The nanobody discussed here covers a patch of neighboring strands and loops on its target, a fimbria/pilus outer membrane usher protein from Salmonella enterica (possibly just one domain of it). The patch is largely greasy, with a few charged and polar side chains among the hydrophobic ones. Ushers help assemble pili and thread them through the bacterial outer membrane.

Target sequence: RLNDTIAIINAPYLEGAAVQGRPYLRTNAKGYAVFEALTPYRQNFISLDVSESESDVALLGNRKVTVPYRGAVVLVDFETETSKPFYFLARRADCEP

Starting binder sequence: QVQLVESGGGLVQAGGSLRLSCAASGYTSSLVWMGWYRQAPGKERELVAGIIPDDGNTYYADSVKGRFTISRDNAKNTVYLQMNSLKPEDTAVYYCAALSRYSGNDLYWGQGTQVTVSS

A model of the two together, with the target as the first chain:
């Protein structure tokens, strides 16, 4: 069996998030991980679990979908909020829409 | 725009070694992954190895694990594929590929370099 269809996970600066519930596959200090188990030509729902992450980076949506062709290397982007000065402001409503 | 220029292909006897290089130029700050595909006559193109430039995370196809090593230059714009213990089955055109943060699923491709392994 070939692991021929790959997702590059990008969750900027969110360290320690577990990919697809795999406790040993976690985003690194810059928020990257490699997921080697995409199913080609099908919807793949990719999720991150931050419950054991000690990062102060917030994940703004924890599930993404991709439909890769066989042999693809695809980027799966998650949105994060990374500023400590932002959290120091105690989440003031002055930046709230 | 990103351009990829491969080098290092050639003819080598089984059991031998060869080192491929891929130099990236242009808007290289957008690249989040670089790697190598290969295509043998009559076969589909297959992913061989890849690396994340920022932290060095690597991927290898099962058929090359333990024999091939992907690495990169300190400048972060050049990747290498060290191919050891070459077999006739490794004969293919090898293509450098790169993934940009801004290109979705579209890869940038090099021109390809022929690797031929004779017994």
């Amino acid at each position: 069996r070939l692991n021929d269809t790959i997702a590059i996970i990008n969750a900027p600066y969110l360290e320690g998030a577990a990919v697809q519930g795999r406790p040993y596959l976690r985003t690194n200090a810059k928020g990257y991980a490699v997921f080697e188990a995409l199913t080609p030509y099908r919807q793949n729902f990719i999720s991150l679990d931050v419950s054991e992450s000690e990062s102060d980076v917030a994940l703004l949506g924890n599930r993404k979908v991709t439909v890769p062709y066989r042999g693809a290397v695809v980027l799966v982007d998650f949105e994060t909020e990374t500023s400590k000065p932002f959290y120091f402001l105690a989440r003031r409503a002055d930046c709230e829409p | 725009q990103v351009q990829l220029v491969e080098s290092g292909g050639g003819l080598v006897q089984a059991g031998g070694s060869l080192r491929l290089s891929c130099a990236a130029s242009g808007y290289t700050s957008s690249l989040v992954w670089m790697g190598w595909y290969r295509q043998a006559p009559g076969k589909e193109r297959e992913l061989v190895a890849g690396i994340i430039p920022d932290d060095g995370n690597t991927y290898y196809a099962d058929s090359v694990k333990g024999r091939f090593t992907i690495s990169r230059d300190n400048a972060k714009n050049t990747v290498y594929l060290q191919m050891n213990s070459l077999k006739p089955e490794d004969t293919a055109v090898y293509y450098c590929a790169a993934l940009s943060r801004y290109s979705g699923n579209d890869l940038y491709w090099g021109q390809g370099t022929q690797v031929t392994v004779s017994s």

Residues are numbered straight along each chain, so the binder's numbers follow no antibody scheme. Everything below is computed, not measured: a model predicts the structure of each complex, and each edit is judged by comparing how well the predicted interfaces score.

On the target, Ile6, Ile8, Val73, Val74 and Leu75 supply much of the greasy surface, and Tyr32 and Val34 add to it. Lys30, Glu36 and Asp77 bring charge. In the starting binder, Trp33 (CDR1) covers Ile8 and Val73, Ile52 (CDR2) sits against Ile8, Tyr32 and Val34, and Leu99 (CDR3) lies on Val73, Val74 and Leu75. Asp54 and Tyr59 (CDR2) reach Lys30 and the Asn3/Ile6/Glu36 area. Framework residues Tyr37 and Leu47 help from the side, as do Arg101 and Asn105 in CDR3.

## Asp55→Val/Tyr59→Arg

Change: Asp55→Val/Tyr59→Arg, both in CDR2. Predicted effect on the binder's hold on the target: neither tighter nor looser. Asp55 has only slight contact with the target's Asn28, while Val55 rests on Asn28, Lys30 and Tyr32. Tyr59 gives up its hydrogen bond to the Asn3 backbone and its contact with Ile6, and Arg59 forms a salt bridge with Glu36 instead. Leu47 also loses Ile6 and Val73. New contacts probably offset lost ones, though the pair can't be split into separate effects. The parent sequence stays as it is.

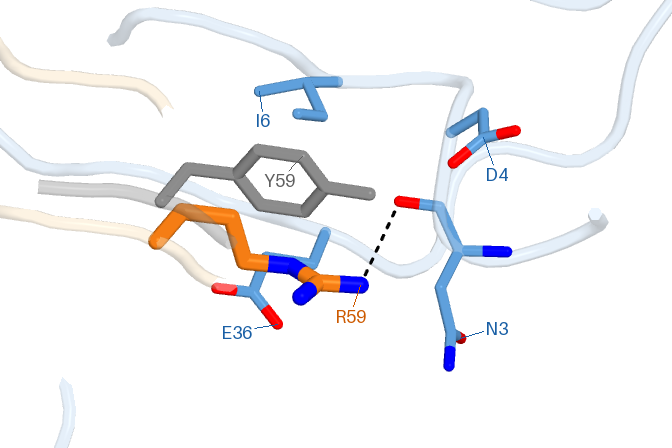
Close-up of Tyr59→Arg with target residues Asn3, Asp4, Ile6 and Glu36; the old side chain is gray, the new one orange and the target blue. These views use one predicted model apiece and draw its polar contacts as dashes; only those that persist from model to model count as bonds in the text.

## Leu99→Tyr

The effect of Leu99→Tyr on binding is predicted to be negative. Leu99, in CDR3, lies against the target's Val73, Val74 and Leu75 in the parent sequence. For Tyr99 the model finds no placement it can trust, so there are no new contacts to read. A likely reason is that tyrosine is bulkier and carries a polar hydroxyl, which suits this greasy spot less well than a compact leucine. The edit is not kept.

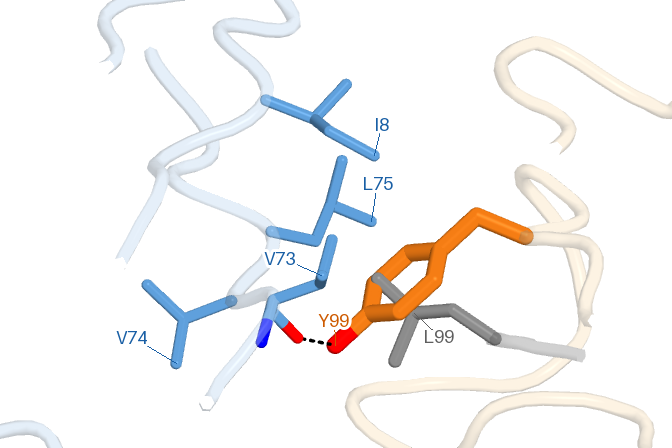
Close-up of Leu99→Tyr with target residues Ile8, Val73, Val74 and Leu75.

## Ile52→Phe/Asn105→Gly

Introduced into this binder, Ile52→Phe/Asn105→Gly is predicted to be a large setback for binding. Ile52 (CDR2) touches Ile8, Tyr32 and Val34 on the target, and Asn105 (CDR3) touches Val74. Neither replacement settles into a reliable position. Phenylalanine may be too large for the space isoleucine fills, while glycine has no side chain to offer Val74. Since both edits arrive together, the blame can't be assigned to either. The parent sequence is unchanged.

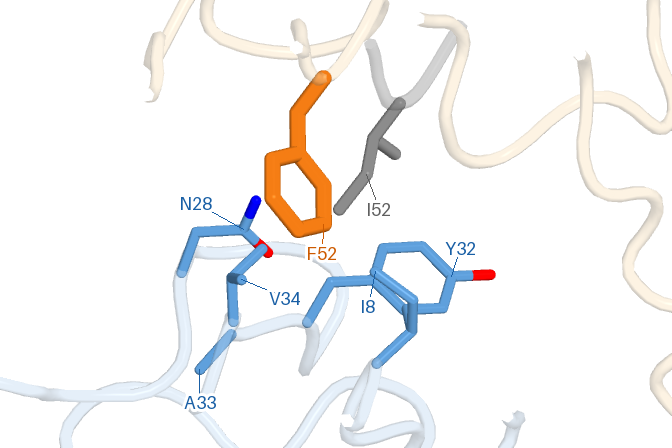
Close-up of Ile52→Phe with target residues Ile8, Asn28, Tyr32, Ala33 and Val34.

## Asp54→Thr/Ser100→Ala

In terms of binding, Asp54→Thr/Ser100→Ala is predicted to be neither a gain nor a loss relative to the parent sequence. Asp54 (CDR2) sits against the target's Lys30; Thr54 keeps in touch with that lysine through a hydrogen bond from its own backbone. Ser100 (CDR3) has little contact with Leu75, and Ala100 has none that lasts. Elsewhere, Arg101 gains a salt bridge with Asp77, while Tyr37 loses its hydrogen bond to the Gly71 backbone. These shifts may simply cancel out. Neither edit is carried forward.

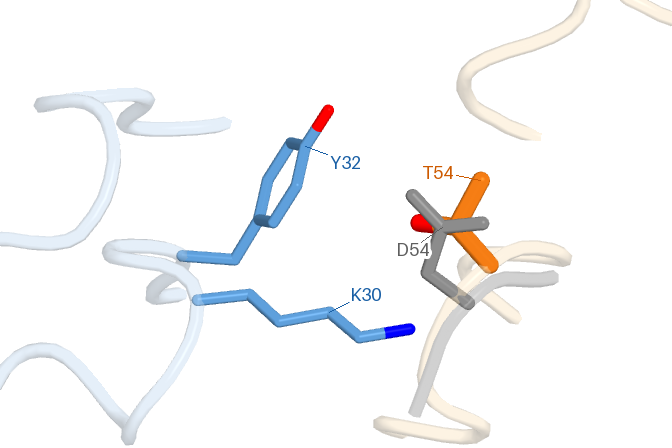
Close-up of Asp54→Thr with target residues Lys30 and Tyr32.

## Asp54→Leu/Leu99→Phe

Shown here is this binder carrying Asp54→Leu/Leu99→Phe, which is predicted to underperform the parent sequence by a wide margin. In the parent, Asp54 lies on the target's Lys30 and Leu99 covers Val73, Val74 and Leu75. With both edits in place, the model can't position either new side chain with confidence. Leucine at 54 removes a negative charge that sits near a positive lysine, which may contribute, but this candidate alone can't separate that from the change at 99. Both edits are dropped.

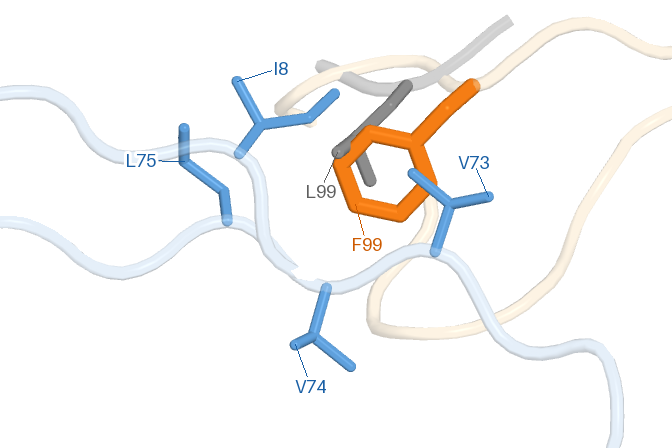
Close-up of Leu99→Phe with target residues Ile8, Val73, Val74 and Leu75.

## Leu99→Asn

Against the target, Leu99→Asn makes for a much worse binder, according to the prediction. The leucine's contacts with Val73, Val74 and Leu75 have no dependable replacement, because Asn99 has no trustworthy pose. Asparagine is polar, and three hydrophobic neighbors give it little to pair with, which is the probable cause. The parent sequence keeps its leucine.

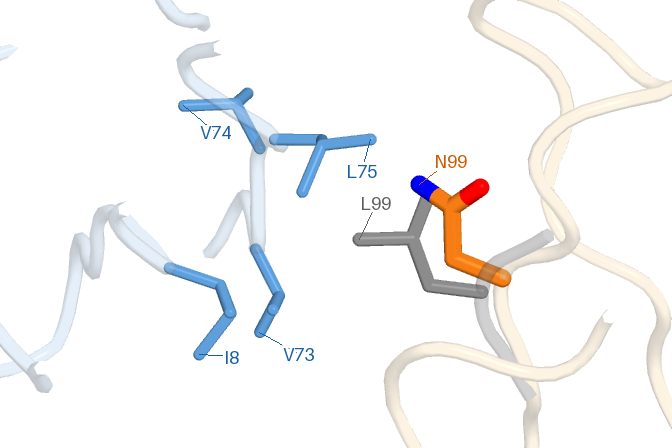
Close-up of Leu99→Asn, laid onto the earlier design's pose, with target residues Ile8, Val73, Val74 and Leu75.

## Leu107→His

Change: Leu107→His. Predicted effect on the binder's hold on the target: neither tighter nor looser. Leu107, late in CDR3, makes only glancing contact with the target's Tyr69 and Val73. His107 looks busier: it rests on Val73, and its side chain hydrogen-bonds to that residue's backbone. The extra polar contact may be offset by the cost of burying a polar ring, but the contacts alone don't settle it. The parent sequence stays put.

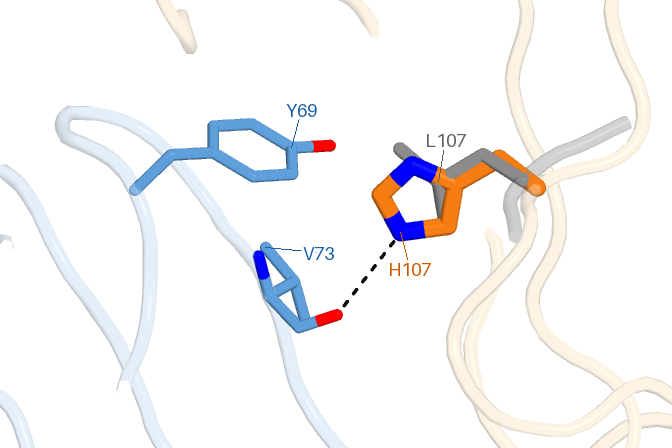
Close-up of Leu107→His with target residues Tyr69 and Val73.

## Val32→Phe/Asp54→Met

The effect of Val32→Phe/Asp54→Met on binding is predicted to be negative. Val32 (CDR1) has slight contact with the target's Tyr32 and Leu75, whereas Phe32 spreads over Ile8, Asn10, Tyr32 and Leu75. Met54 holds Lys30 with a backbone hydrogen bond in place of Asp54's side-chain contact. Meanwhile, Ile52 loses Val34, and Arg101 swaps its hydrogen bond to Tyr32 for a salt bridge with Asp77. The bulky phenylalanine may gain its contacts at its neighbors' expense, though Met54 could share the blame. Neither edit is kept.

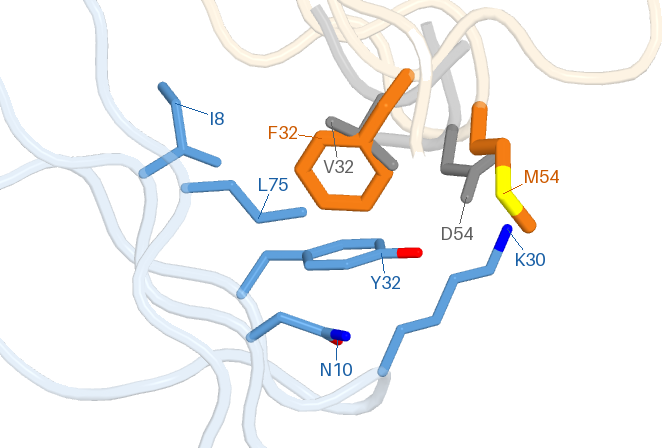
Close-up of Val32→Phe/Asp54→Met with target residues Ile8, Asn10, Lys30, Tyr32 and Leu75.

## Leu99→Phe

Introduced into this binder, Leu99→Phe is predicted to be a setback for binding. This is the edit at 99 seen earlier beside Asp54→Leu, now on its own. Phe99 touches the same three target residues as Leu99: Val73, Val74 and Leu75. The surroundings change, though. Leu47 loses Val73, Tyr59 loses Ile6 and Asn105 loses Val74, while Trp33 gains Ile6 and Leu107 gains Val73. The larger ring plausibly fits only by displacing its neighbors. The pair with Leu54 fares worse than this, which hints that Asp54→Leu does harm of its own. The parent sequence is retained.

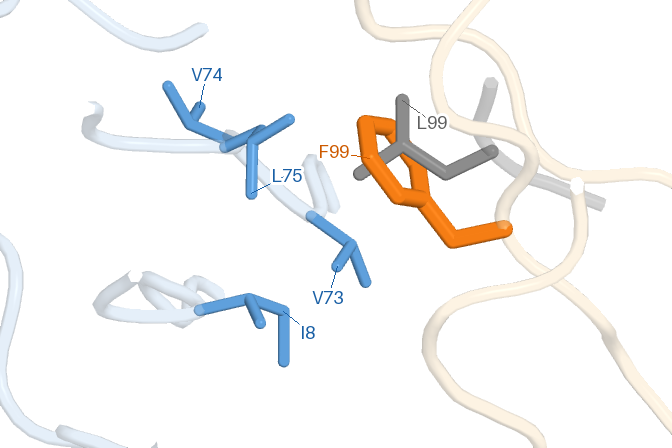
Close-up of Leu99→Phe, as a single edit, with target residues Ile8, Val73, Val74 and Leu75.

## Tyr59→Leu

In terms of binding, Tyr59→Leu is predicted to be neither a gain nor a loss relative to the parent sequence. Tyr59 (CDR2) hydrogen-bonds to the Asn3 backbone and touches Asn3, Ile6 and Glu36. Leu59 gives up the hydrogen bond but keeps Ile6 and Glu36 and adds Leu2. Arg101 gains a salt bridge with Asp77, while Leu47 loses Ile6 and Val73. Greasy contact probably makes up for the lost polar one. Tyrosine remains in the parent sequence.

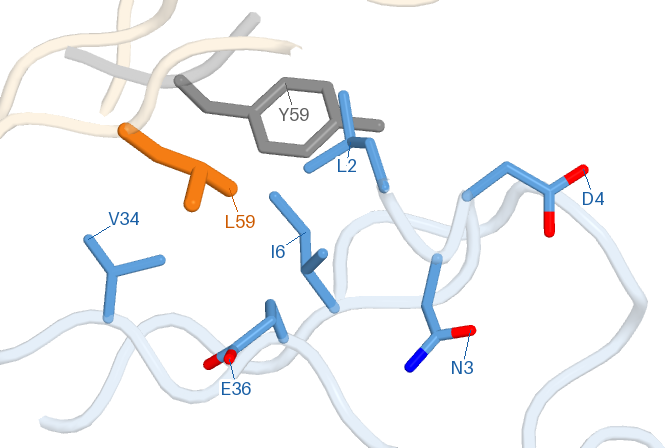
Close-up of Tyr59→Leu with target residues Leu2, Asn3, Asp4, Ile6, Val34 and Glu36.

## Ile52→Thr

Shown here is this binder carrying Ile52→Thr, which is predicted to match the parent sequence in binding the target. Ile52 reaches Ile8, Tyr32 and Val34; the more polar Thr52 keeps only Ile8. Pro53, next door, picks up contact with Tyr32, which may cover part of the loss. The edit is not carried forward.

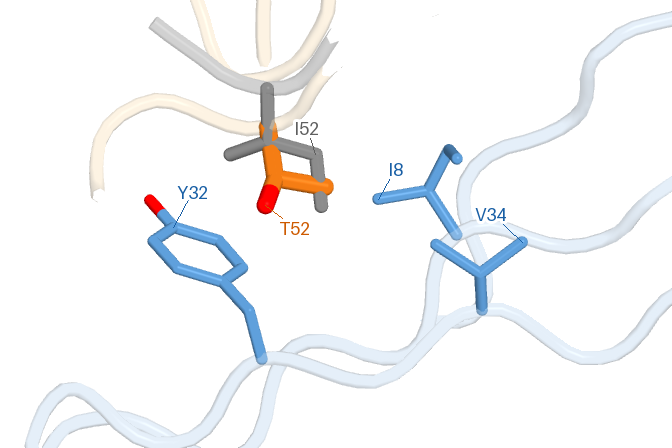
Close-up of Ile52→Thr with target residues Ile8, Tyr32 and Val34.

## Leu99→Gly

Against the target, Leu99→Gly makes for a far worse binder in the model's estimate. Glycine has no side chain, so nothing can stand in for leucine's contacts with Val73, Val74 and Leu75, and the model has no confident placement for residue 99. Losing that greasy bulk is the likely explanation. Leucine stays.

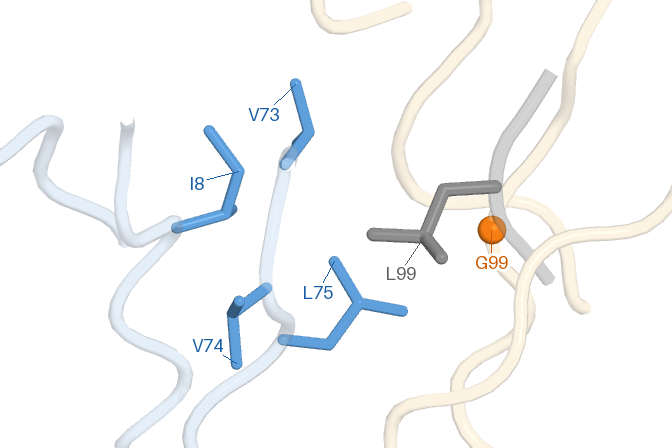
Close-up of Leu99→Gly with target residues Ile8, Val73, Val74 and Leu75.

## Trp33→Phe

Change: Trp33→Phe. Predicted effect on the binder's hold on the target: tighter. Phe33, in CDR1, touches the same target residues as Trp33 did, Ile8 and Val73. The visible difference lies elsewhere, where Arg101 gains a salt bridge with Asp77. A smaller aromatic ring may fill this greasy spot with less crowding. Phe33 is carried forward into a new parent sequence.

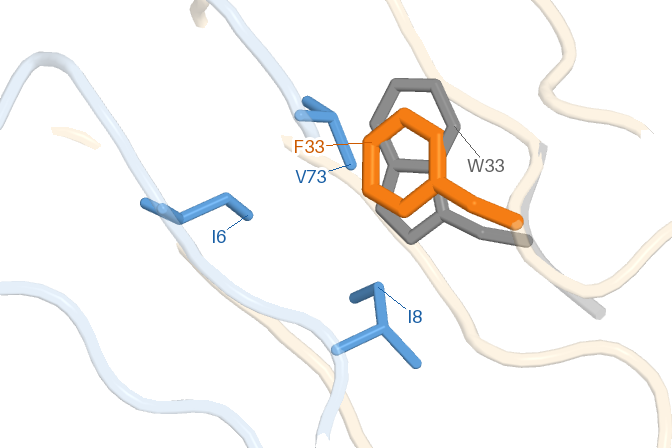
Close-up of Trp33→Phe with target residues Ile6, Ile8 and Val73.

## Val32→Pro

The effect of Val32→Pro on binding is predicted to be negative. In the new parent sequence, Val32 rests on the target's Leu75; Pro32 keeps that and adds Tyr32. However, Arg101 loses its salt bridge with Asp77. Proline's rigidity may disturb the loop, although the contacts don't show this directly. Val32 stays.

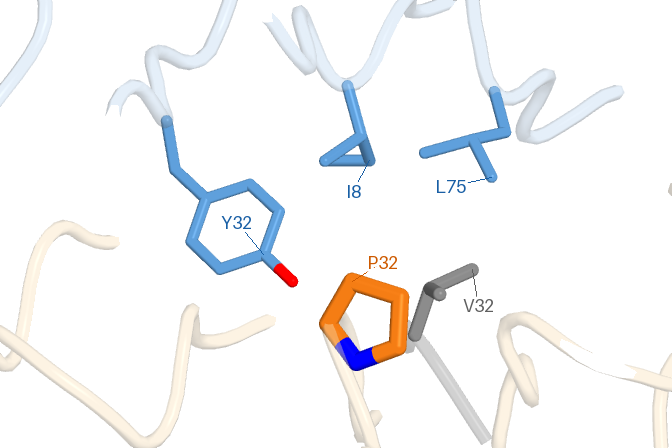
Close-up of Val32→Pro with target residues Ile8, Tyr32 and Leu75.

## Asp55→Asn

Introduced into this binder, Asp55→Asn is predicted to be a large setback for binding. Asp55 hydrogen-bonds to the target's Asn28 in the parent sequence, and Asn55 has no reliable position. The two side chains are nearly the same size, and the edit removes a negative charge. Even so, the contacts don't explain why the drop is so large. The aspartate is kept.

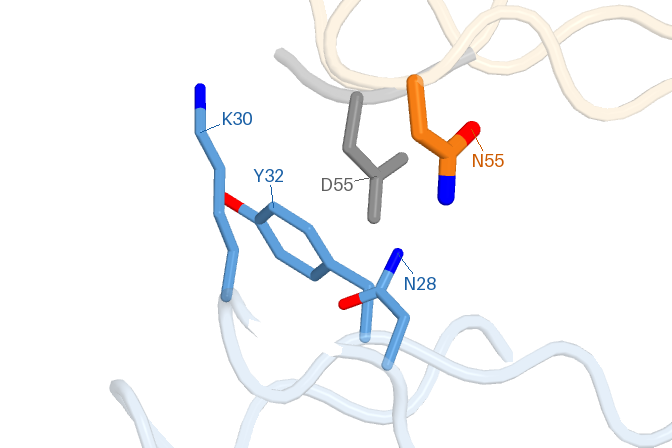
Close-up of Asp55→Asn with target residues Asn28, Lys30 and Tyr32.

## Asp54→Glu/Asn57→Ile

In terms of binding, Asp54→Glu/Asn57→Ile is predicted to be an improvement over the parent sequence. Asp54 merely sits against Lys30 and Tyr32. Glu54 keeps both contacts and adds a salt bridge and a backbone hydrogen bond to Lys30, plus a hydrogen bond to Tyr32. Asn57, also in CDR2, has little contact with the target, while Ile57 rests on Tyr32 and Val34. Ile52 loses Val34 in exchange. Glutamate's longer acidic side chain suits a lysine, and isoleucine suits a greasy neighborhood, so either or both may help. Both edits join the parent sequence.

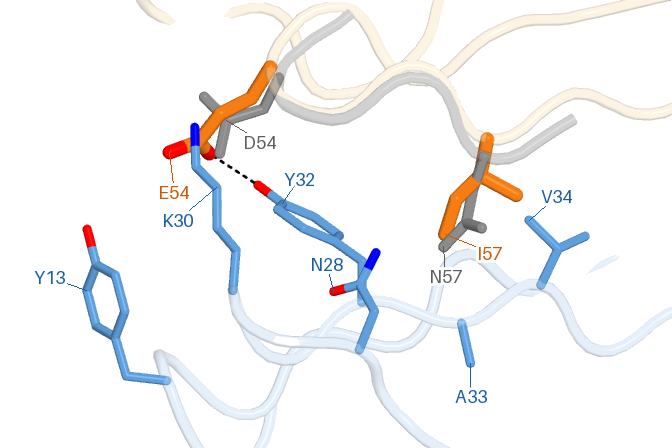
Close-up of Asp54→Glu/Asn57→Ile with target residues Tyr13, Asn28, Lys30, Tyr32, Ala33 and Val34.

## Asp55→Tyr/Ile57→Tyr

Shown here is this binder carrying Asp55→Tyr/Ile57→Tyr, which is predicted to match the parent sequence in binding the target. Tyr55 trades Asp55's hydrogen bond to Asn28 for broad contact with Asn28, Tyr32, Ala33 and Val34. Tyr57 leaves Tyr32 but keeps Val34 and hydrogen-bonds to Glu36. On the other side of the ledger, Phe33 loses Ile8, and Leu47 loses Ile6 and Val73. Two large rings probably gain local contact at the cost of contacts elsewhere. Neither is kept.

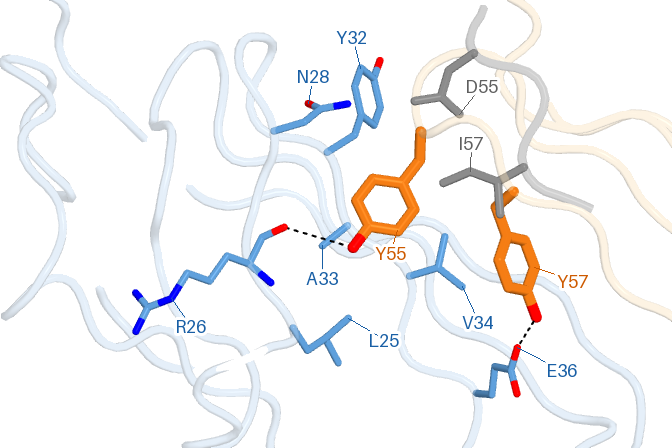
Close-up of Asp55→Tyr/Ile57→Tyr, with the old binder laid onto the new pose, and target residues Leu25, Arg26, Asn28, Tyr32, Ala33, Val34 and Glu36.

## Asp55→Val

Against the target, Asp55→Val makes for a better binder, again as a prediction. Asp55 hydrogen-bonds to Asn28 and touches Tyr32; Val55 drops the hydrogen bond, keeps Tyr32 and adds Lys30. Ile52 also regains Val34. A small hydrophobic side chain likely suits the face of Tyr32 better than a charged one. The same edit made no visible difference earlier beside Tyr59→Arg, in a different parent, so its value may depend on its surroundings. Val55 is carried forward.

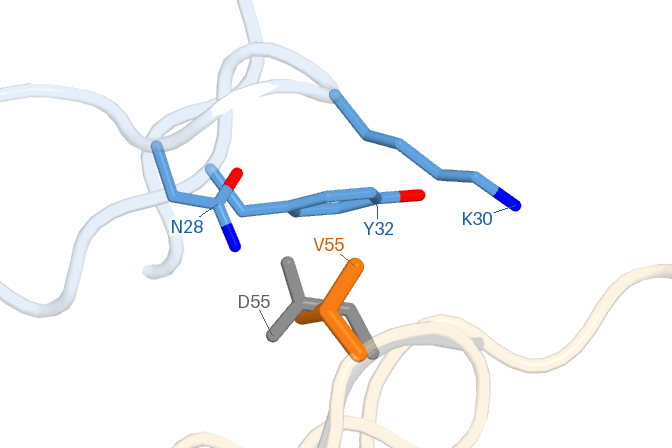
Close-up of Asp55→Val with target residues Asn28, Lys30 and Tyr32.

## Phe33→Leu/Ile57→Leu

Change: Phe33→Leu/Ile57→Leu. Predicted effect on the binder's hold on the target: much looser. Leu33 keeps Val73 but loses Ile8. Leu57 holds Tyr32 and Val34 and even adds Ala33. Further away, Ile52 loses Val34, and Leu99 loses Val74 and Leu75. Losing the aromatic ring at 33 is a plausible cause, but the pair leaves that unproven. The parent sequence stands.

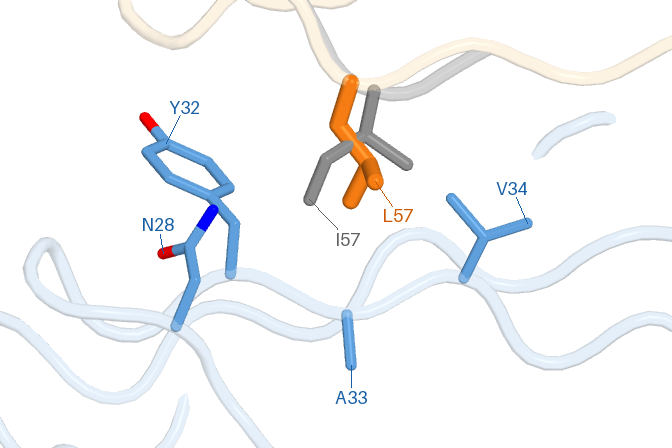
Close-up of Ile57→Leu with target residues Asn28, Tyr32, Ala33 and Val34.

## Where the sequence ends up

The best design overall carries Trp33→Phe, Asp54→Glu, Asp55→Val and Asn57→Ile. It is predicted to bind far better than the starting binder, with a confidently modelled interface.

Final binder sequence: QVQLVESGGGLVQAGGSLRLSCAASGYTSSLVFMGWYRQAPGKERELVAGIIPEVGITYYADSVKGRFTISRDNAKNTVYLQMNSLKPEDTAVYYCAALSRYSGNDLYWGQGTQVTVSS

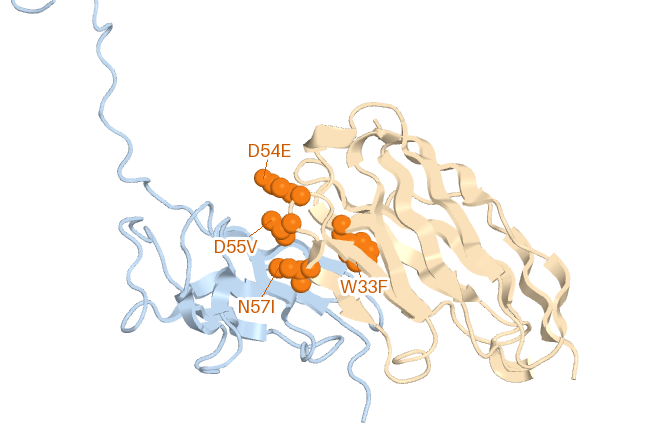
The whole final complex, with the target pale blue, the binder pale orange and the side chains that differ from the start shown as orange spheres.

## What this target wants from a binder

The predictions favor a greasy core with a well-placed acid beside it. Position 99 is the strictest: leucine on Val73, Val74 and Leu75 beats phenylalanine, tyrosine, asparagine and glycine, so avoid polar, missing or oversized side chains there. Position 33 favors phenylalanine over tryptophan against Ile8 and Val73; leucine looks risky, though it was tried only alongside another edit.

In CDR2, a glutamate at 54 can pair with Lys30, and isoleucine at 57 can cover Tyr32 and Val34, but their shares of the gain are unresolved. Valine at 55 is favored in the later parent, while asparagine there is best avoided. Position 52 accepts isoleucine or threonine, with phenylalanine in doubt. Position 59 is forgiving: leucine costs nothing visible, and arginine is neutral in a pair.

Position 32 is best left as valine, since proline hurts and phenylalanine does poorly in a pair. More contacts don't guarantee a better prediction: several edits gain contacts locally and still come out level or worse.